Mutations in a minibinder against a Phytophthora Ty3 capsid-like protein

Target sequence: MLTNAQLRAEIDRLNQAMAERTRAPTNLPKFTGKRGEDVREWLFQIENACRINGIQIEDASARLPGIAGSAMEKPASGWFLHWSSTTRSEEHTWGIFREHVLQHFEASNYQAVLREKLQRLK

Starting binder sequence: SQEAKELMMRLVGYIRQAMRKGDDGLASNILSTLNVIYKSYEQGDAADAIKRAKVLLKIVEKMVAEDEAEEAANN

The target was a Ty3 transposon capsid-like protein domain-containing protein from Phytophthora, possibly a single domain of it. Helices 1 and 2 of the 75-residue binder lay along the target's N-terminal helix, covering a hydrophobic stripe of Leu7, Ile11, Leu14 and Met18. Helices 2 and 3 also reached target Ser70, Leu81 and Ser85. All structures and binding effects here are computed estimates, presumably reasonable but never measured.

The first candidate was R16W/S28Q. Binder Arg16, in helix 1, formed a salt bridge with target Glu10 near the like-charged Arg13, while Ser28, in helix 2, grazed target Met18 and Gly66. The pair made no appreciable difference to predicted binding, and the starting sequence remained the working design. Trp16 lay against target Arg13, Leu14 and Ala17, perhaps making up for the lost salt bridge.

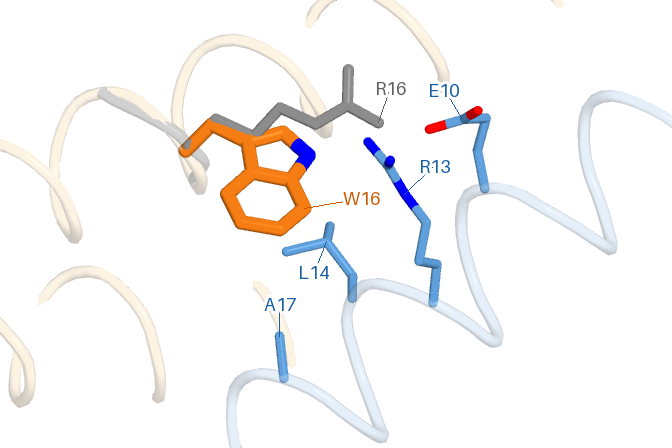
R16W with target Glu10, Arg13, Leu14 and Ala17, showing the old side chain in gray, the new in orange and the target in blue. Each close-up shows one of several predicted models, with close polar atoms joined by dashes; a bond that most other predictions lack is treated as absent in the text.

V12I/R16Q changed the same arginine along with binder Val12, which touched target Leu14. This candidate was likely on par with the working design and was not kept. Ile12 preserved that contact and Gln16 only brushed the target, suggesting that the salt bridge was dispensable.

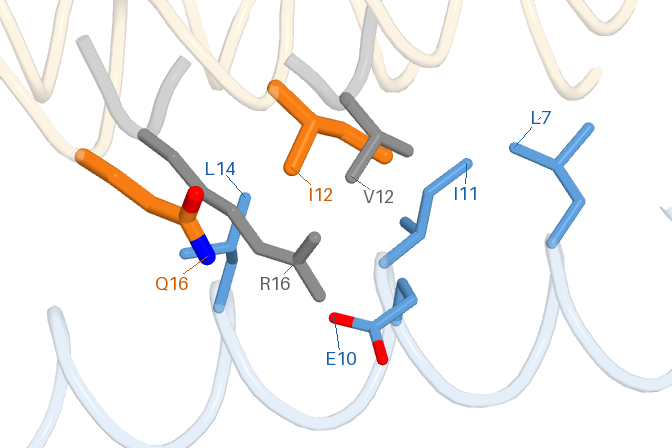
V12I/R16Q with target Leu7, Glu10, Ile11 and Leu14.

G22Q/V36P replaced a loop glycine near target Arg21 and a helix 2 valine in faint contact with target Met72 and Ser77. The predicted effect was neutral, and neither mutation was retained. Gln22 stayed peripheral and Pro36 made no lasting contact. Any helix strain from proline went unreflected in the outcome.

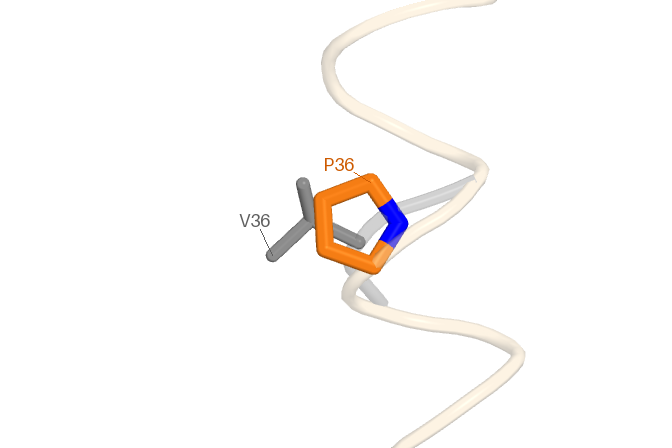
V36P, with the old binder laid onto the new pose and no target residue close enough to draw.

S32N altered a helix 2 serine that rested against target Ser70. With it in place, the binder was predicted to bind better, and this became the working design. Asn32 only skimmed target Gly66 and Ser70, so the contacts did not explain the gain.

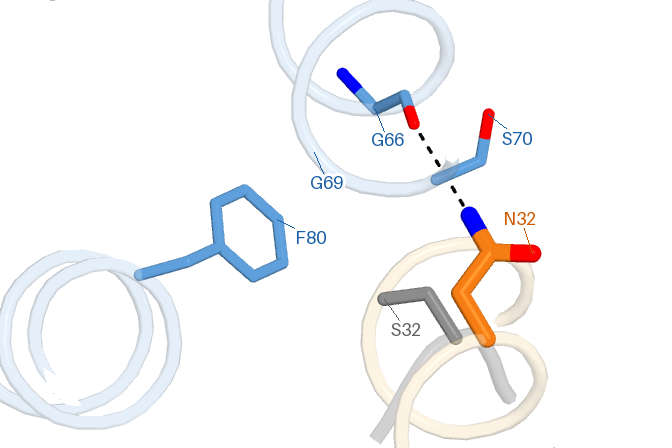
S32N with target Gly66, Gly69, Ser70 and Phe80.

S28L/L34F/Y41K fell within helix 2, where Ser28 grazed target Met18, Leu34 met target Ile11, and Tyr41 hydrogen-bonded to target Asn4. The mutations made predicted binding worse and were discarded. The candidate could not be placed reliably on the target. Crowding by phenylalanine or loss of the tyrosine might have contributed, but neither was tested alone.

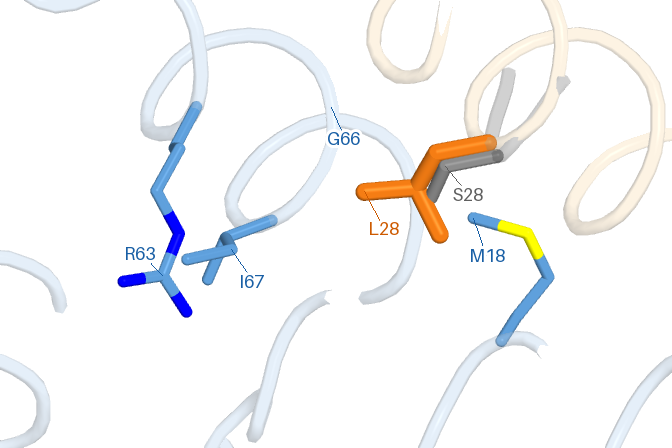
S28L, laid onto the earlier design's pose, with target Met18, Arg63, Gly66 and Ile67.

Q2N/D24L/Y38H replaced Gln2, hydrogen-bonded to the backbone of target Leu2; Asp24, paired with target Arg21; and Tyr38, set against target Leu7, Arg8 and Ile11. Expected binding matched that of the working design, which stood. His38 kept the tyrosine's partners, suggesting that a smaller ring could serve. Asn2 lost the hydrogen bond, and Leu24 traded the salt bridge for contact with target Thr22.

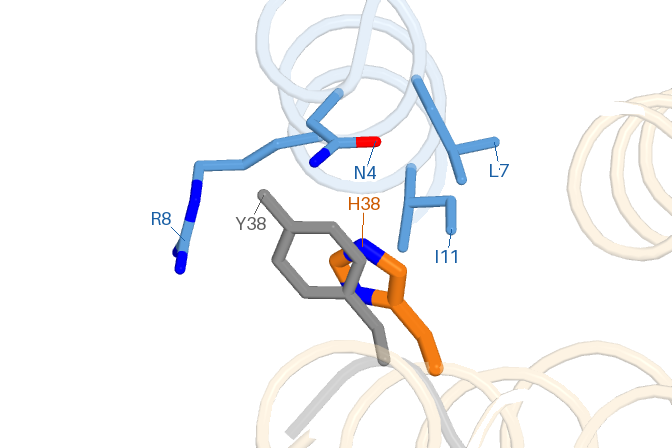
Y38H with target Asn4, Leu7, Arg8 and Ile11.

Q2K/E6N/D23L again changed binder Gln2, together with Glu6 and the loop residue Asp23, which lightly touched target Leu2 and Ser89, respectively. The prediction was neutral, and the set was dropped. None of the new side chains engaged the target firmly, further suggesting that the Gln2 hydrogen bond mattered little.

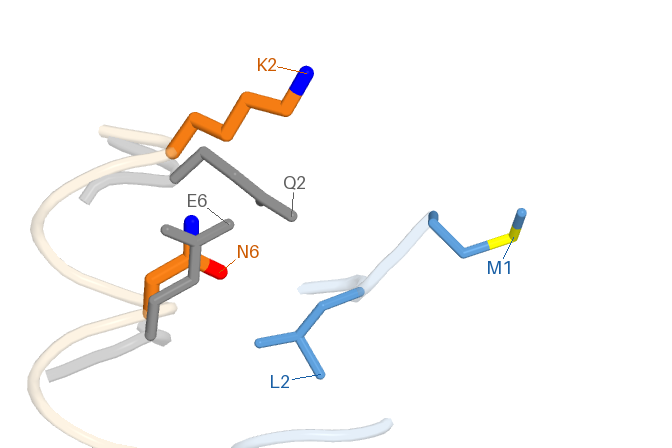
Q2K/E6N with target Met1 and Leu2.

K39Q removed the charge of a helix 2 lysine that had no stable target contact. The resulting binder was predicted to bind about equally well and was not adopted. Its pose shifted, but Gln39 likewise found no partner.

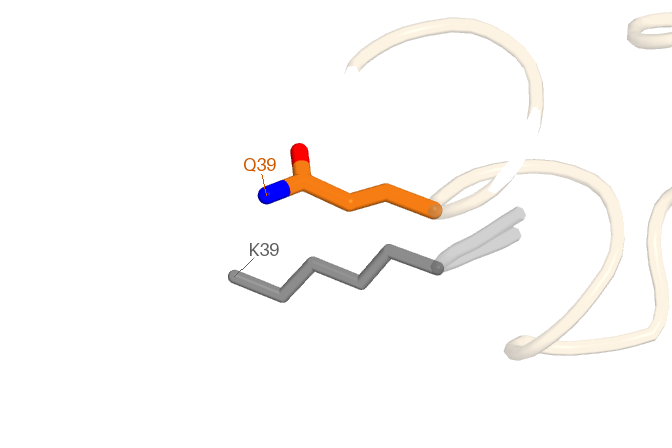
K39Q, with no target residue near enough to show.

Y41Q/I59Y replaced binder Tyr41, the partner of target Asn4, and Ile59 in helix 3, which leaned on target Ser85. The pair weakened predicted binding and was rejected. The binder moved, leaving Gln41 only loosely beside target Asn4 and Leu7, and Tyr59 at the edge of target Ser89. Both replacements of Tyr41 had accompanied a decline, hinting that its ring was useful, although other mutations were present each time.

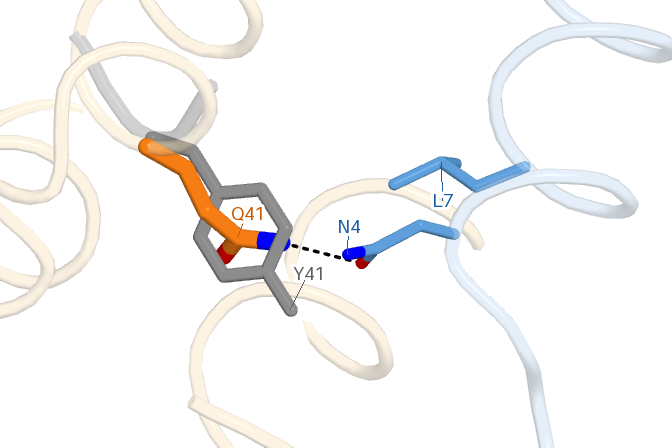
Y41Q with target Asn4 and Leu7, the old binder laid onto the new pose.

L31K/R52K changed Leu31 in helix 2, nestled among target Leu14, Asn15 and Met18, and Arg52 in helix 3, which lacked a steady partner. The candidate was modelled as a poorer binder and set aside. In a shifted pose, Lys31 lost target Leu14 and binder Leu34 lost target Ile11. Placing a charge on the hydrophobic stripe was the likelier cause.

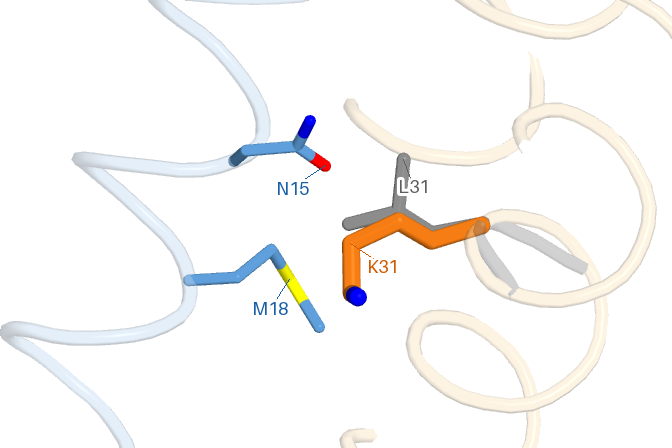
L31K with target Asn15 and Met18, the old binder laid onto the new pose.

K5E/E6I altered the start of helix 1, where Lys5 hydrogen-bonded to target Asn4 and the Leu2 backbone, and Glu6 grazed target Leu2. The computed effect was neutral, leaving the working design unchanged. Glu5 kept its packing without the hydrogen bonds, while Ile6 settled against target Leu2, possibly compensating.

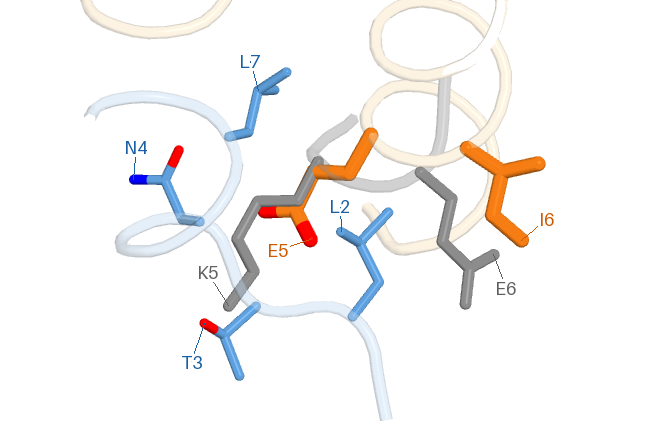
K5E/E6I with target Leu2, Thr3, Asn4 and Leu7.

E6T/M9F changed that same glutamate and binder Met9, which contacted target Leu2, Leu7 and Glu10. With both in place, expected binding was much the same, and neither was kept. Thr6 remained marginal, while Phe9 retained the methionine's contacts and added target Gln6. The site apparently accepted either hydrophobic side chain.

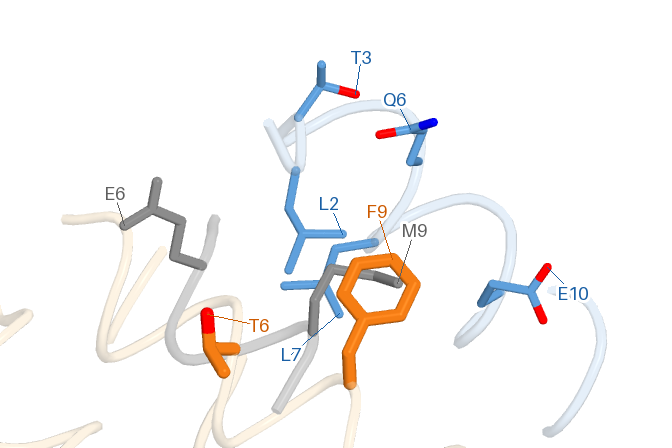
E6T/M9F with target Leu2, Thr3, Gln6, Leu7 and Glu10.

N32L replaced the binder asparagine that skimmed target Gly66 and Ser70. It left predicted binding essentially unchanged, so Asn32 stayed. Leu32 met target Ser70 in a shifted pose that brought binder Val36 and Arg52 against target Leu81. Since leucine and asparagine are similar in size, bulk may have mattered more than polarity here.

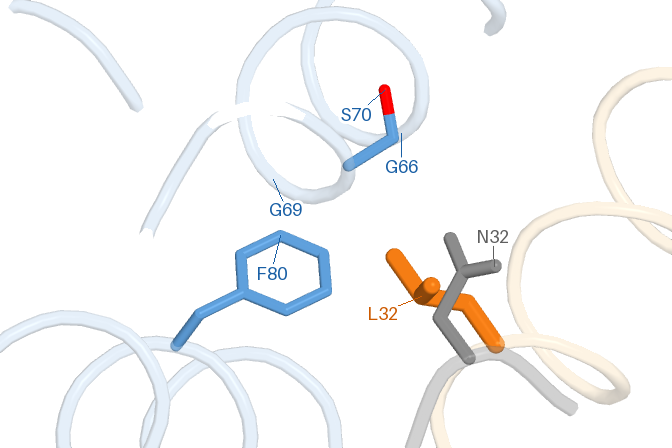
N32L with target Gly66, Gly69, Ser70 and Phe80.

I15L/D48I/E70L changed Ile15 in helix 1, which touched target Leu14, and two helix 3 residues: Asp48, without a stable contact, and Glu70, then paired with target Arg88. The candidate was predicted to be the poorer binder and was discarded. Leu15 still reached target Leu14, but the pose moved and the salt bridge disappeared. Exchanging two acids for hydrophobic residues may have hurt, though the effects could not be separated.

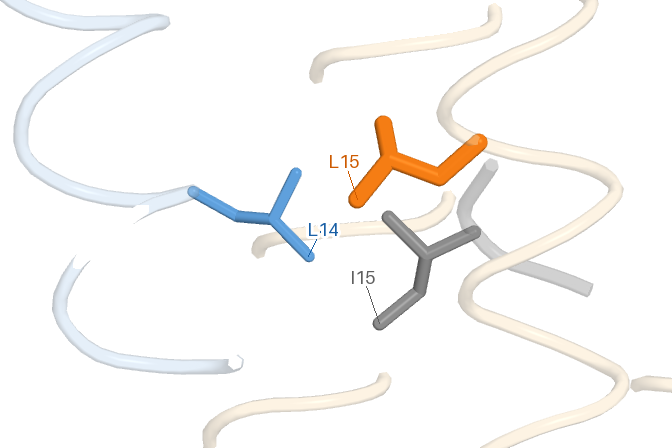
I15L with target Leu14.

I15T/R52Y replaced the same isoleucine and the unengaged binder Arg52. The predicted effect was strongly favorable, and both mutations joined S32N in the working design. Thr15 maintained contact with target Leu14, while Tyr52 lay across target Leu81, His82 and Ser85. The pose shifted, and binder Asn29 gained a hydrogen bond to the backbone of target Ala62. The aromatic ring plausibly anchored helix 3 on a patch where neither arginine nor lysine had held consistently, although Thr15 may have shared the credit.

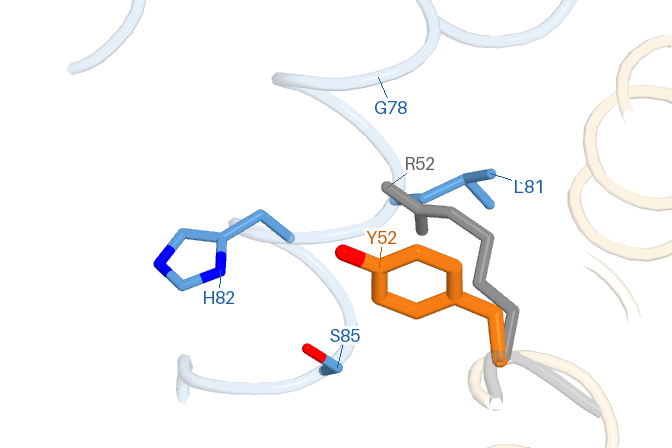
R52Y with target Gly78, Leu81, His82 and Ser85, the old binder laid onto the new pose.

R16Y/E42Q/I59V replaced binder Arg16 and Glu42, which formed salt bridges with target Glu10 and Arg8, respectively, and Ile59, now just brushing target Ser89. With these in place, the binder was expected to bind better, and all three were kept. Tyr16 rested on target Leu14, Gln42 in helix 2 had no lasting contact, and Val59 remained peripheral. Binder Asp24 and Tyr41 gained contacts with target Met18 and Leu7, respectively. Fuller coverage of the stripe may have helped, but the neutral Trp16 candidate cautioned against crediting an aromatic at 16 alone.

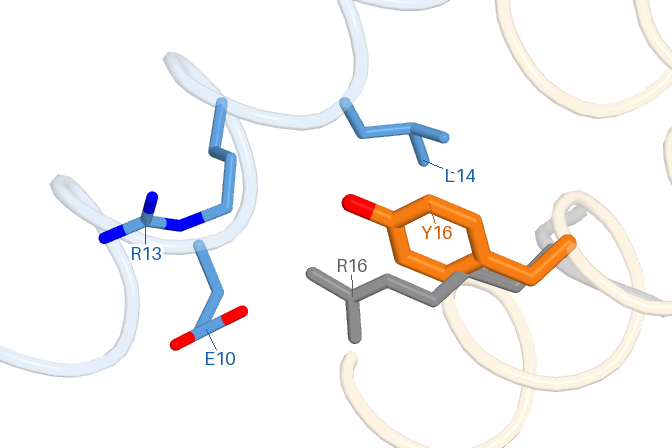
R16Y with target Glu10, Arg13 and Leu14.

The best design overall carried I15T/R16Y/S32N/E42Q/R52Y/I59V. It had a confidently modelled interface and was predicted to bind far better than the starting binder.

Final binder sequence: SQEAKELMMRLVGYTYQAMRKGDDGLASNILNTLNVIYKSYQQGDAADAIKYAKVLLKVVEKMVAEDEAEEAANN

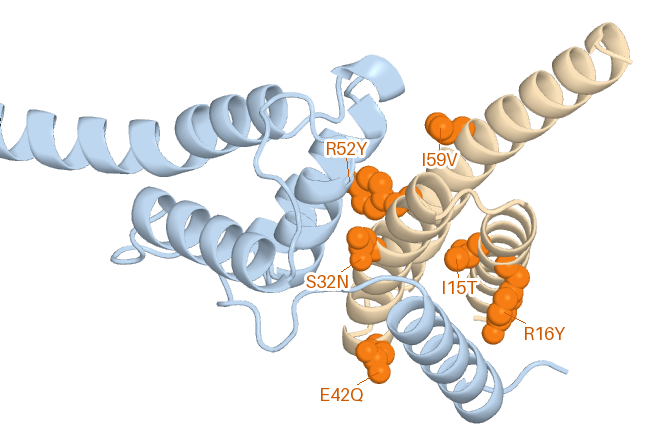
The final complex, with the target in pale blue, the binder in pale orange and the mutated side chains as orange spheres.

The predictions favor a binder that covers the target's Leu7, Ile11, Leu14 and Met18 with largely nonpolar side chains at binder positions 8, 9, 12, 19 and 31 and a ring at 38, with binder Asn35 hydrogen-bonding to target Asn15. They favor asparagine over serine at 32, and tyrosine at 52 against target Leu81, His82 and Ser85, tested together with threonine at 15. Tyrosine at 16 is favored in combination with glutamine at 42 and valine at 59. The binder's N-terminal hydrogen bonds and the salt bridges from positions 16, 24 and 42 appear replaceable. On the evidence of combined mutations, the changes to avoid are a charge at 31, loss of Tyr41, and hydrophobic replacements for the acids at 48 and 70.